Scientist: Let's start with a histidine in a target loop, with asparagine on one side and alanine on the other: what can an antibody do with it? The target is the ATP synthase epsilon chain from Clostridia.
Target sequence: MTKVGVFVNSFNLKIVTLDGIEYEGDALSVVARTTSGDVCILKNHANYVAPIEVGKIKIKETDKEKVGACAGGFISVLNNNVRIVATTFEFSEDIDTDRANKAKIKAEKRLLEDKNSKMAEIKLKKALLRLEVSQKK
Starting antibody, heavy-chain and light-chain variable domains: VH: EVQLVESGGGLVQPGGSLRLSCAASGFTISDYFIHWVRQAPGKGLEWIGEIQSYDGKANVHEKFKDRFTISVDKAKNSAYLQMNSLRAEDTAVYYCTRFDTGPGGGYYFEVWGQGTLVTVSS VL: DIQLTQSPSSLSASVGDRVTITCRASESIKIFDLNLLQWYQQKPGKAPKLLIYAASSLQSGVPSRFSGSGSGTDFTLTISSLQPEDFATYYCQQQYIGYTFGQGTKLEIK

Predicted structure:
Amino acid sequence: MTKVGVFVNSFNLKIVTLDGIEYEGDALSVVARTTSGDVCILKNHANYVAPIEVGKIKIKETDKEKVGACAGGFISVLNNNVRIVATTFEFSEDIDTDRANKAKIKAEKRLLEDKNSKMAEIKLKKALLRLEVSQKK
Amino acid sequence: EVQLVESGGGLVQPGGSLRLSCAASGFTISDYFIHWVRQAPGKGLEWIGEIQSYDGKANVHEKFKDRFTISVDKAKNSAYLQMNSLRAEDTAVYYCTRFDTGPGGGYYFEVWGQGTLVTVSS
Amino acid sequence: DIQLTQSPSSLSASVGDRVTITCRASESIKIFDLNLLQWYQQKPGKAPKLLIYAASSLQSGVPSRFSGSGSGTDFTLTISSLQPEDFATYYCQQQYIGYTFGQGTKLEIK
């Protein structure tokens, strides 16, 4: 069977923020949201750089899947080394759900007062993302 | 214009050795993984292994790892398959192929050589 | 290794027929929403040619009569209206763990 694969198709993934390294390890895949939709990186992906929007980062490891909320940044693939530089990044288990819900309500109120507020729209998107990610296992 | 050309196949006796070459043109081999795949006469495709041409790290299937070695020479823009202790069941057409990515997250073998025949017979 | 079993091993069909070929993986070859399954066509004396990647995405330059479907462990290649040039052997291939090809399905036009 394939459980003890001699050829685990993995690559090194590092996620960094201004606070330092948020993740470093071997992954089978990472999914990030770009302006063109989700991109799925596997071993052997061509060299690539793209901005990442507010969205989920999904990581598949040999034994488990991990999900985090990313508030924007960049993803790069260089010679089979994958790095994400994120403005902020939180794994699902680290998200304060009450705080995210309060941020959602606040952003919704601002949008009712000014439907063209770009800042409120961005904050709502971030809050909705954090709520969604916090509910994932 | 993008091409892979295998060479070095031929007739070899059981227990012998043979080195296959995979010459790349139209692209720089160090930007890609090169894989080896074989096909015995009238049979299906069998993956042998891969090499990351940039750093020379190779992974060879467990079935072959004690007899087959994959290497790359960036200066010659070529990859190689060294086969030792050959057996009759190693008789096959040997292909090299470039692993490619495409738009929308495609991962596949796009560029193949024409193959080189290895015959292992007394 | 992940085993890929194709059905049927061979079949004969007439020009214009709808043809289906199945590929079953011994375990799921899906990561998130991505099925790591390709289909290749191989004609005698030639190298394989990519038809479908990611189970259902048609490669550039491949006729639209070819389509792929399925998810997880069960996959299907369909040719909606068989043409004489579709006489070939078809292989599925996975890359979830290692690289494995199915045993092939020989399609004869008749």

Colleague: That histidine is His45, and the starting antibody already surrounds it. Heavy-chain Thr101 and Tyr107 rest against it, while light-chain Phe32 covers a nearby strand patch around Lys58 and Lys60. Numbering runs sequentially along each chain. Structures and binding effects alike are computed, presumably sensible guesses from a prediction model, and nothing here is measured.

Scientist: The first mutant pairs heavy-chain G102F, in CDR-H3, with light-chain I97Q, in CDR-L3. Gly102 has no lasting target contact, and Ile97 only brushes Thr2, Phe7 and Asn9. Is the pair an upgrade over the current lead, the starting antibody, for binding?

Colleague: Yes, it's a predicted upgrade, and it becomes the current lead. Phe102 grazes His45, and Gln97 settles against Val6. Neighbouring heavy-chain Pro103 gains contacts with Val39, His45 and Tyr48. Phe102 probably helps by adding nonpolar surface where glycine has none, but the two mutations aren't separated.

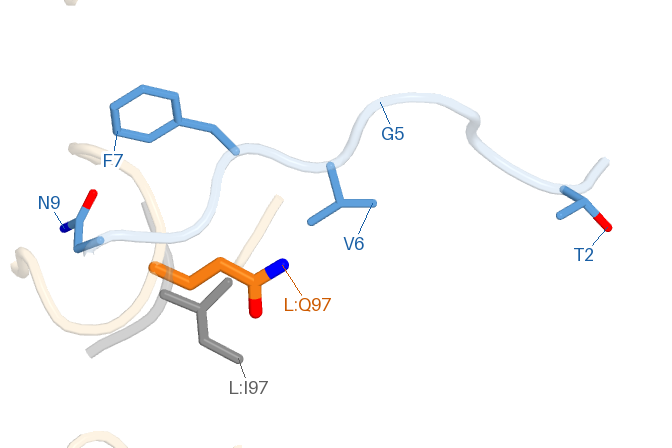
Close-up of light-chain I97Q, with the old side chain gray, the new one orange, and the target's Thr2, Gly5, Val6, Phe7 and Asn9 blue. In every panel, a dashed line is a polar contact in that particular model; some don't hold up in repeat predictions, and the text doesn't count them.

Scientist: Next is light-chain G98H alone, in CDR-L3. The backbone of Gly98 hydrogen-bonds to the target's Asn9. Is the effect on affinity positive, negative, or null?

Colleague: Null, by prediction, so the current lead stays. His98 keeps that backbone hydrogen bond, which likely explains the small effect. Light-chain Tyr99 gains contact with Asn9, while heavy-chain Trp47 loses its contact with Phe7.

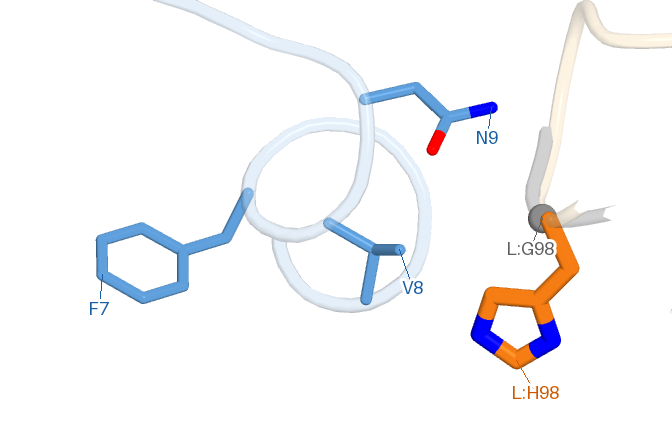
Close-up of light-chain G98H beside the target's Phe7, Val8 and Asn9.

Scientist: Now a triple mutant: heavy-chain Y54F in CDR-H2, heavy-chain F99L in CDR-H3 and light-chain L36G in CDR-L1. Tyr54 lies against Asn79, Phe99 against Asn44, and Leu36 against Leu42. Does it give better affinity than the current lead has?

Colleague: No, much poorer affinity is predicted, and the lead is unchanged. The model can't place any of the three new residues reliably. Losing nonpolar bulk at 99 and 36 may contribute, but nothing here separates the mutations.

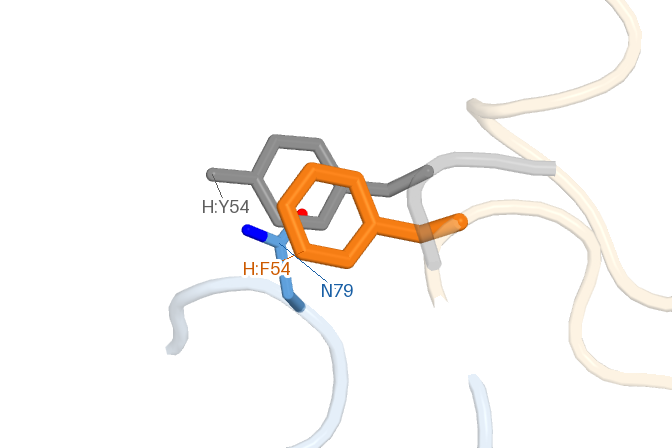
Close-up of heavy-chain Y54F beside the target's Asn79.

Scientist: What about heavy-chain Y107F with light-chain L36I? Tyr107, in CDR-H3, hydrogen-bonds through its side chain to the backbone of Cys40 and Leu42, and lies against Leu42 and His45. Leu36 touches Leu42. Is this an upgrade for binding?

Colleague: No, it's a large predicted downgrade, so the lead stands. Phe107 still covers Leu42 and His45, and Ile36 still meets Leu42. What disappears is the pair of hydrogen bonds from Tyr107. Phenylalanine has no hydroxyl, which is the likeliest reason, though L36I could share the blame.

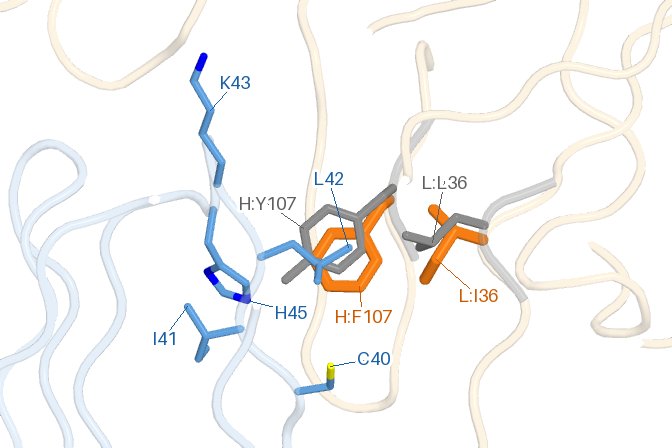
Close-up of heavy-chain Y107F and light-chain L36I beside the target's Cys40, Ile41, Leu42, Lys43 and His45.

Scientist: Another triple: heavy-chain Y54I, heavy-chain T101H and light-chain L34F. Tyr54 lies against Asn79. Thr101, in CDR-H3, touches His45 and hydrogen-bonds to the backbone of Ala46. Leu34, in CDR-L1, skims Cys40 and Leu42. Is the effect on affinity positive, negative, or null?

Colleague: Negative, plainly so in the predictions, and the lead remains. Ile54 still reaches Asn79, His101 still covers His45, and Phe34 sits against Cys40. Light-chain Gly98 and Tyr99 even gain contacts with Phe7 and Asn9. The lost hydrogen bond to Ala46 is a plausible cause, but not a proven one.

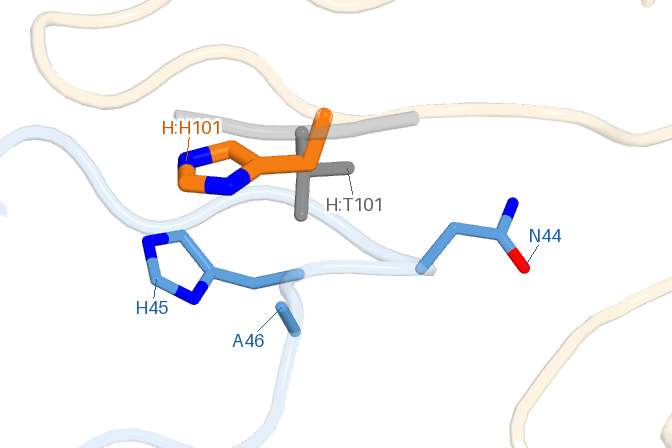
Close-up of heavy-chain T101H beside the target's Asn44, His45 and Ala46.

Scientist: Heavy-chain H35Y comes alone, in CDR-H1. His35 has only a glancing contact with Asn44. Does Tyr35 give better affinity than the current lead has?

Colleague: Yes, better affinity is predicted, and this mutant becomes the current lead. Tyr35 hydrogen-bonds to Asn44, and the backbones of Phe99 and Thr101 form new hydrogen bonds around Asn44 and Ala46. In exchange, Thr101 loses its side-chain contacts there and Tyr107 loses its bond to Cys40. The larger, polar-tipped tyrosine probably suits the polar Asn44 better.

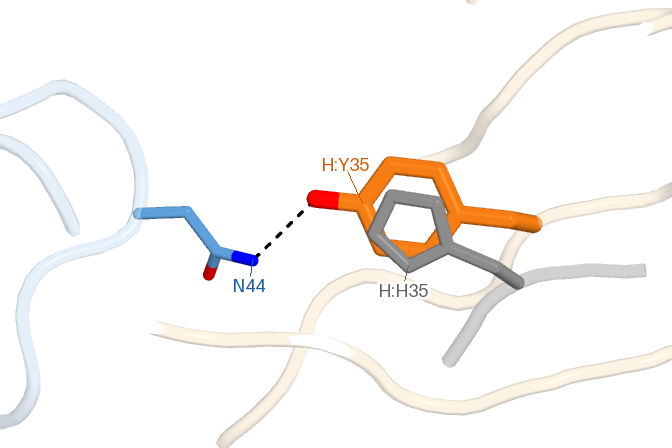
Close-up of heavy-chain H35Y beside the target's Asn44.

Scientist: Next, heavy-chain T101S and E110D, both in CDR-H3, with light-chain G98H again. Thr101 now bonds backbone to backbone with Asn44 and Ala46. Glu110 has no lasting target contact. Gly98 uses its backbone to bond with Phe7 and Asn9. Is this an upgrade?

Colleague: Yes, a predicted upgrade, and it becomes the current lead. The whole pose shifts. Ser101 adds side-chain hydrogen bonds to the backbone of Asn44 and Ala46, bonds to His45 through its own backbone, and touches that histidine. His98 covers Phe7 and keeps Asn9, while Asp110 still contacts nothing. Heavy-chain Glu50 trades its salt bridge with Lys43 for a hydrogen bond to Asn44. The small, polar serine may fit this loop well, but the shift prevents assigning credit.

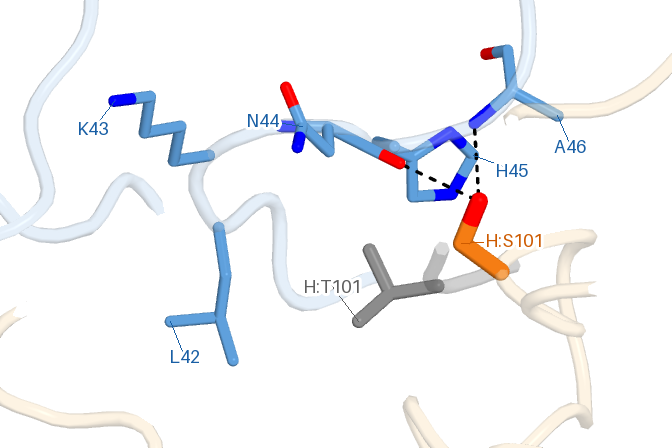
Close-up of heavy-chain T101S beside the target's Leu42, Lys43, Asn44, His45 and Ala46.

Scientist: Heavy-chain Y35W and F99H both change residues that meet Asn44: Tyr35 by a hydrogen bond, Phe99 by lying against it. Is the effect on affinity positive, negative, or null?

Colleague: Negative, and strongly so in the predictions, so the lead holds. Neither new side chain gets a dependable position. Tryptophan is bulkier than tyrosine and histidine more polar than phenylalanine, so either could disturb the fit. The contacts don't say which does.

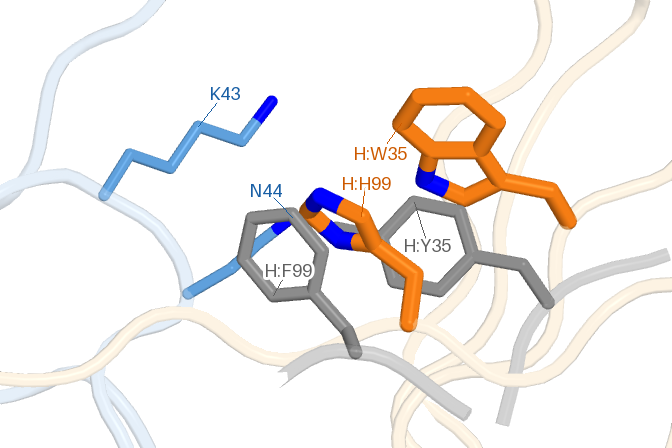
Close-up of heavy-chain F99H and Y35W beside the target's Lys43 and Asn44.

Scientist: Now heavy-chain D55S, in CDR-H2, with light-chain F32L, in CDR-L1. Asp55 hydrogen-bonds to Asn79 and rests against it. Phe32 spreads over Val31, Lys58, Ile59, Lys60 and Glu65. Does the pair give better affinity?

Colleague: No, far poorer affinity is predicted, and the lead stays. Ser55 loses Asn79 altogether. Leu32 keeps Val31 and Glu65 but gives up Lys58, Ile59 and Lys60. Leucine's smaller, non-aromatic side chain probably covers less of that patch, though the loss at Asp55 may matter as much.

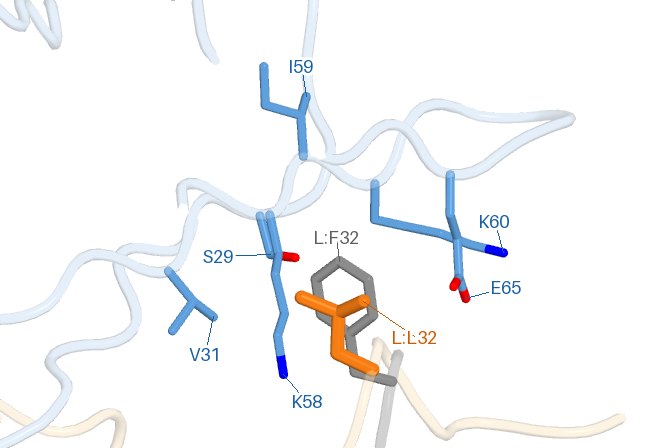
Close-up of light-chain F32L beside the target's Ser29, Val31, Lys58, Ile59, Lys60 and Glu65.

Scientist: Heavy-chain F33I, in CDR-H1, joins F99Y. Both phenylalanines lie against Asn44. Is this mutant an upgrade over the current lead?

Colleague: No, it's a plain downgrade by prediction, and the lead is kept. Both replacements still touch Asn44, and Glu50 regains its salt bridge with Lys43. However, Ser101 loses hydrogen bonds to Asn44 and His45, and Asp55 loses its packing with Asn79. Those losses may outweigh the gains; the cause remains unclear.

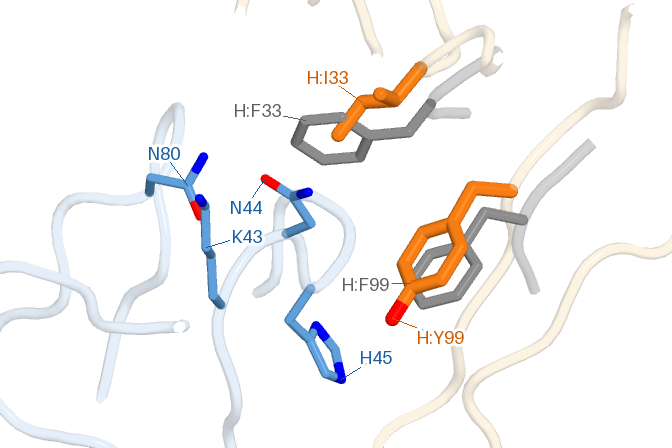
Close-up of heavy-chain F33I and F99Y beside the target's Lys43, Asn44, His45 and Asn80.

Scientist: Heavy-chain Y35H, S101V and Y107F arrive together. Tyr35 bonds to Asn44, Ser101 to the Asn44-to-Ala46 stretch, and Tyr107 to the backbone of Cys40 and Leu42. Is the effect positive, negative, or null?

Colleague: Negative, by a wide predicted margin, and the lead is untouched. None of the three replacements is placed with confidence. Valine and phenylalanine both lack the hydroxyl they replace, so lost hydrogen bonding is a reasonable suspect, shared among the three.

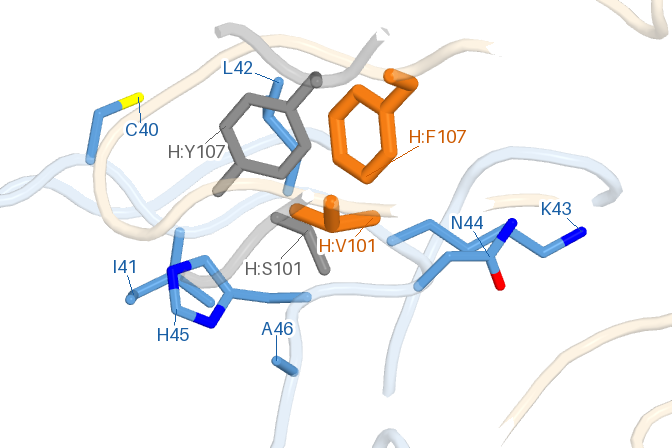
Close-up of heavy-chain Y107F and S101V beside the target's Cys40, Ile41, Leu42, Lys43, Asn44, His45 and Ala46.

Scientist: Heavy-chain Y35Q comes with light-chain L34I. Tyr35 hydrogen-bonds to Asn44, and Leu34 lightly touches Cys40 and Leu42. Does this mutant have better affinity?

Colleague: No, much poorer affinity is predicted, and the lead stays. Gln35 merely grazes Asn44, while Ile34 sits against Cys40. Glu50 recovers its salt bridge with Lys43, but Ser101 loses backbone hydrogen bonds to His45 and Ala46. Glutamine is polar but lacks an aromatic ring, which may be why it is a weak substitute.

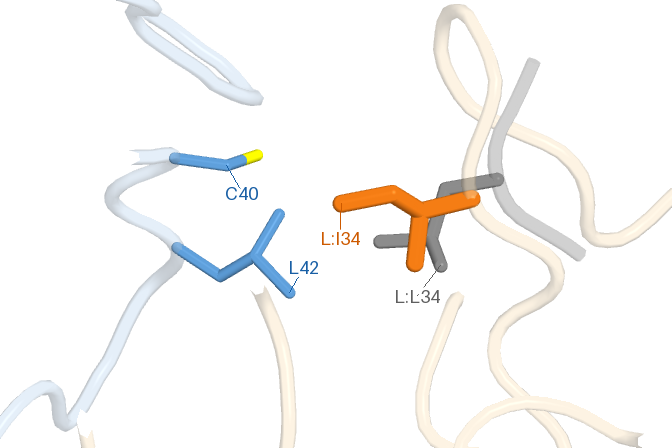
Close-up of light-chain L34I beside the target's Cys40 and Leu42.

Scientist: Heavy-chain Y35G, P103L and Y107T make another triple. Tyr35 bonds to Asn44, Pro103 lies against His45 and Tyr48, and Tyr107 holds Cys40, Leu42 and His45. Is it an upgrade?

Colleague: No, a severe predicted downgrade, with the lead unchanged. The model has no reliable placement for any of the three. Two aromatic rings vanish at once, a likely part of the problem, but P103L can't be judged separately.

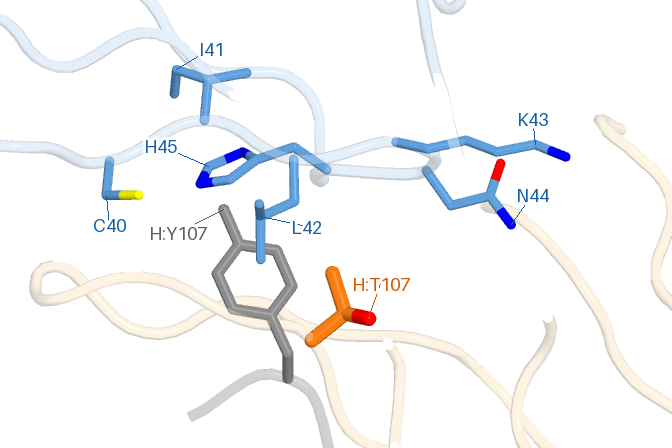
Close-up of heavy-chain Y107T beside the target's Cys40, Ile41, Leu42, Lys43, Asn44 and His45.

Scientist: Light-chain L34I returns with heavy-chain D31N, in CDR-H1. Asp31 has no lasting target contact, and Leu34 has its light touch on Cys40 and Leu42. Is the effect positive, negative, or null?

Colleague: Null, by prediction, so the lead stays. Asn31 still contacts nothing, Ile34 meets Cys40, and light-chain Phe32 also reaches Ser29. Leucine and isoleucine are similarly nonpolar, which fits the small change. It also makes Y35Q the likelier culprit in the earlier pairing.

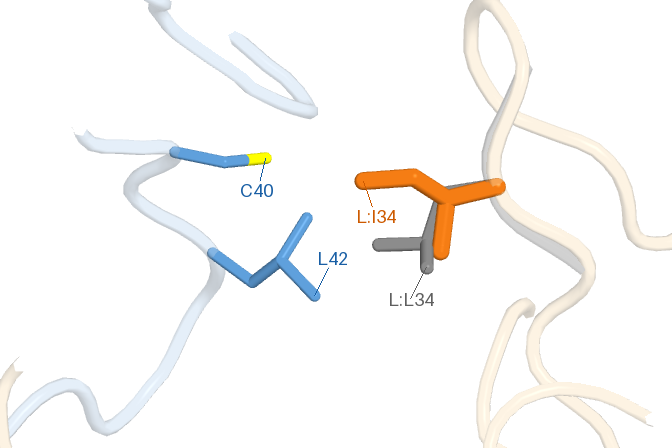
Close-up of light-chain L34I beside the target's Cys40 and Leu42.

Scientist: Heavy-chain G105H stands alone, in CDR-H3, where Gly105 has no lasting target contact. Does it give better affinity than the current lead has?

Colleague: No, about equal affinity is predicted, and the lead is kept. His105 finds no steady partner either, which probably explains the result. Heavy-chain Gln52 gains a hydrogen bond to Asn79, without a visible benefit.

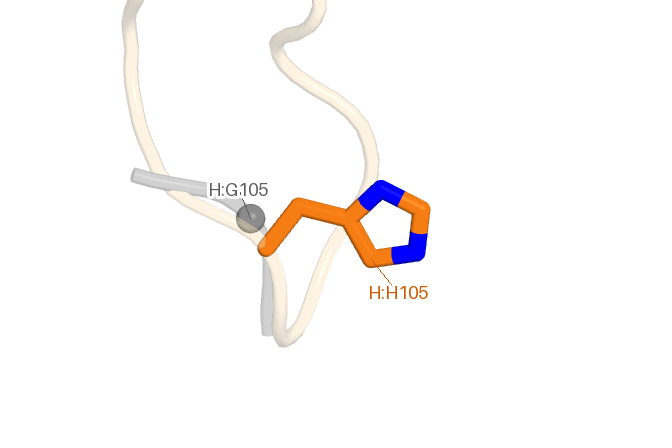
Close-up of heavy-chain G105H, with no target residue near enough to be drawn.

Scientist: So which design is best overall?

Colleague: The mutant that adds heavy-chain T101S and E110D and light-chain G98H to the earlier G102F, I97Q and H35Y. It is predicted to bind far better than the starting antibody.
Final design: VH: EVQLVESGGGLVQPGGSLRLSCAASGFTISDYFIYWVRQAPGKGLEWIGEIQSYDGKANVHEKFKDRFTISVDKAKNSAYLQMNSLRAEDTAVYYCTRFDSFPGGGYYFDVWGQGTLVTVSS VL: DIQLTQSPSSLSASVGDRVTITCRASESIKIFDLNLLQWYQQKPGKAPKLLIYAASSLQSGVPSRFSGSGSGTDFTLTISSLQPEDFATYYCQQQYQHYTFGQGTKLEIK

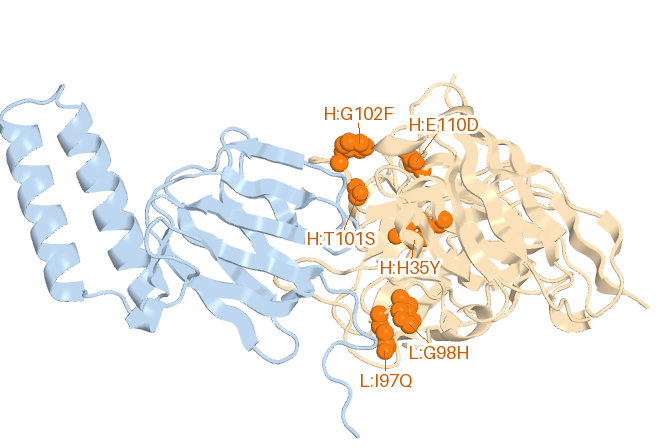
The whole final complex, with the target pale blue, the binder pale orange, and side chains that differ from the start shown as orange spheres.

Scientist: What does this target want from a binder?

Colleague: The predictions favor a heavy chain that grips the loop from Asn44 to Ala46. Position 35 wants tyrosine: it beats histidine on its own, and glutamine looks poor. Position 101 seems to want a small hydroxyl side chain, since serine appears in a gain and histidine and valine only in losses. Tyr107 looks valuable for combining a ring with hydrogen bonds to Cys40 and Leu42. Phe99 is best left alone, as leucine, histidine and tyrosine all appear in losing mutants, though never by themselves.

On the light chain, a broad aromatic at Phe32 seems to suit the patch around Lys58 and Lys60, and backbone hydrogen bonding at position 98 holds Asn9. Asp55 on the heavy chain probably helps at Asn79, but its loss is tested only alongside F32L. Avoid stripping rings or hydroxyls from the residues facing Asn44, His45 and Leu42, and expect little from positions without target contact, such as heavy-chain 105.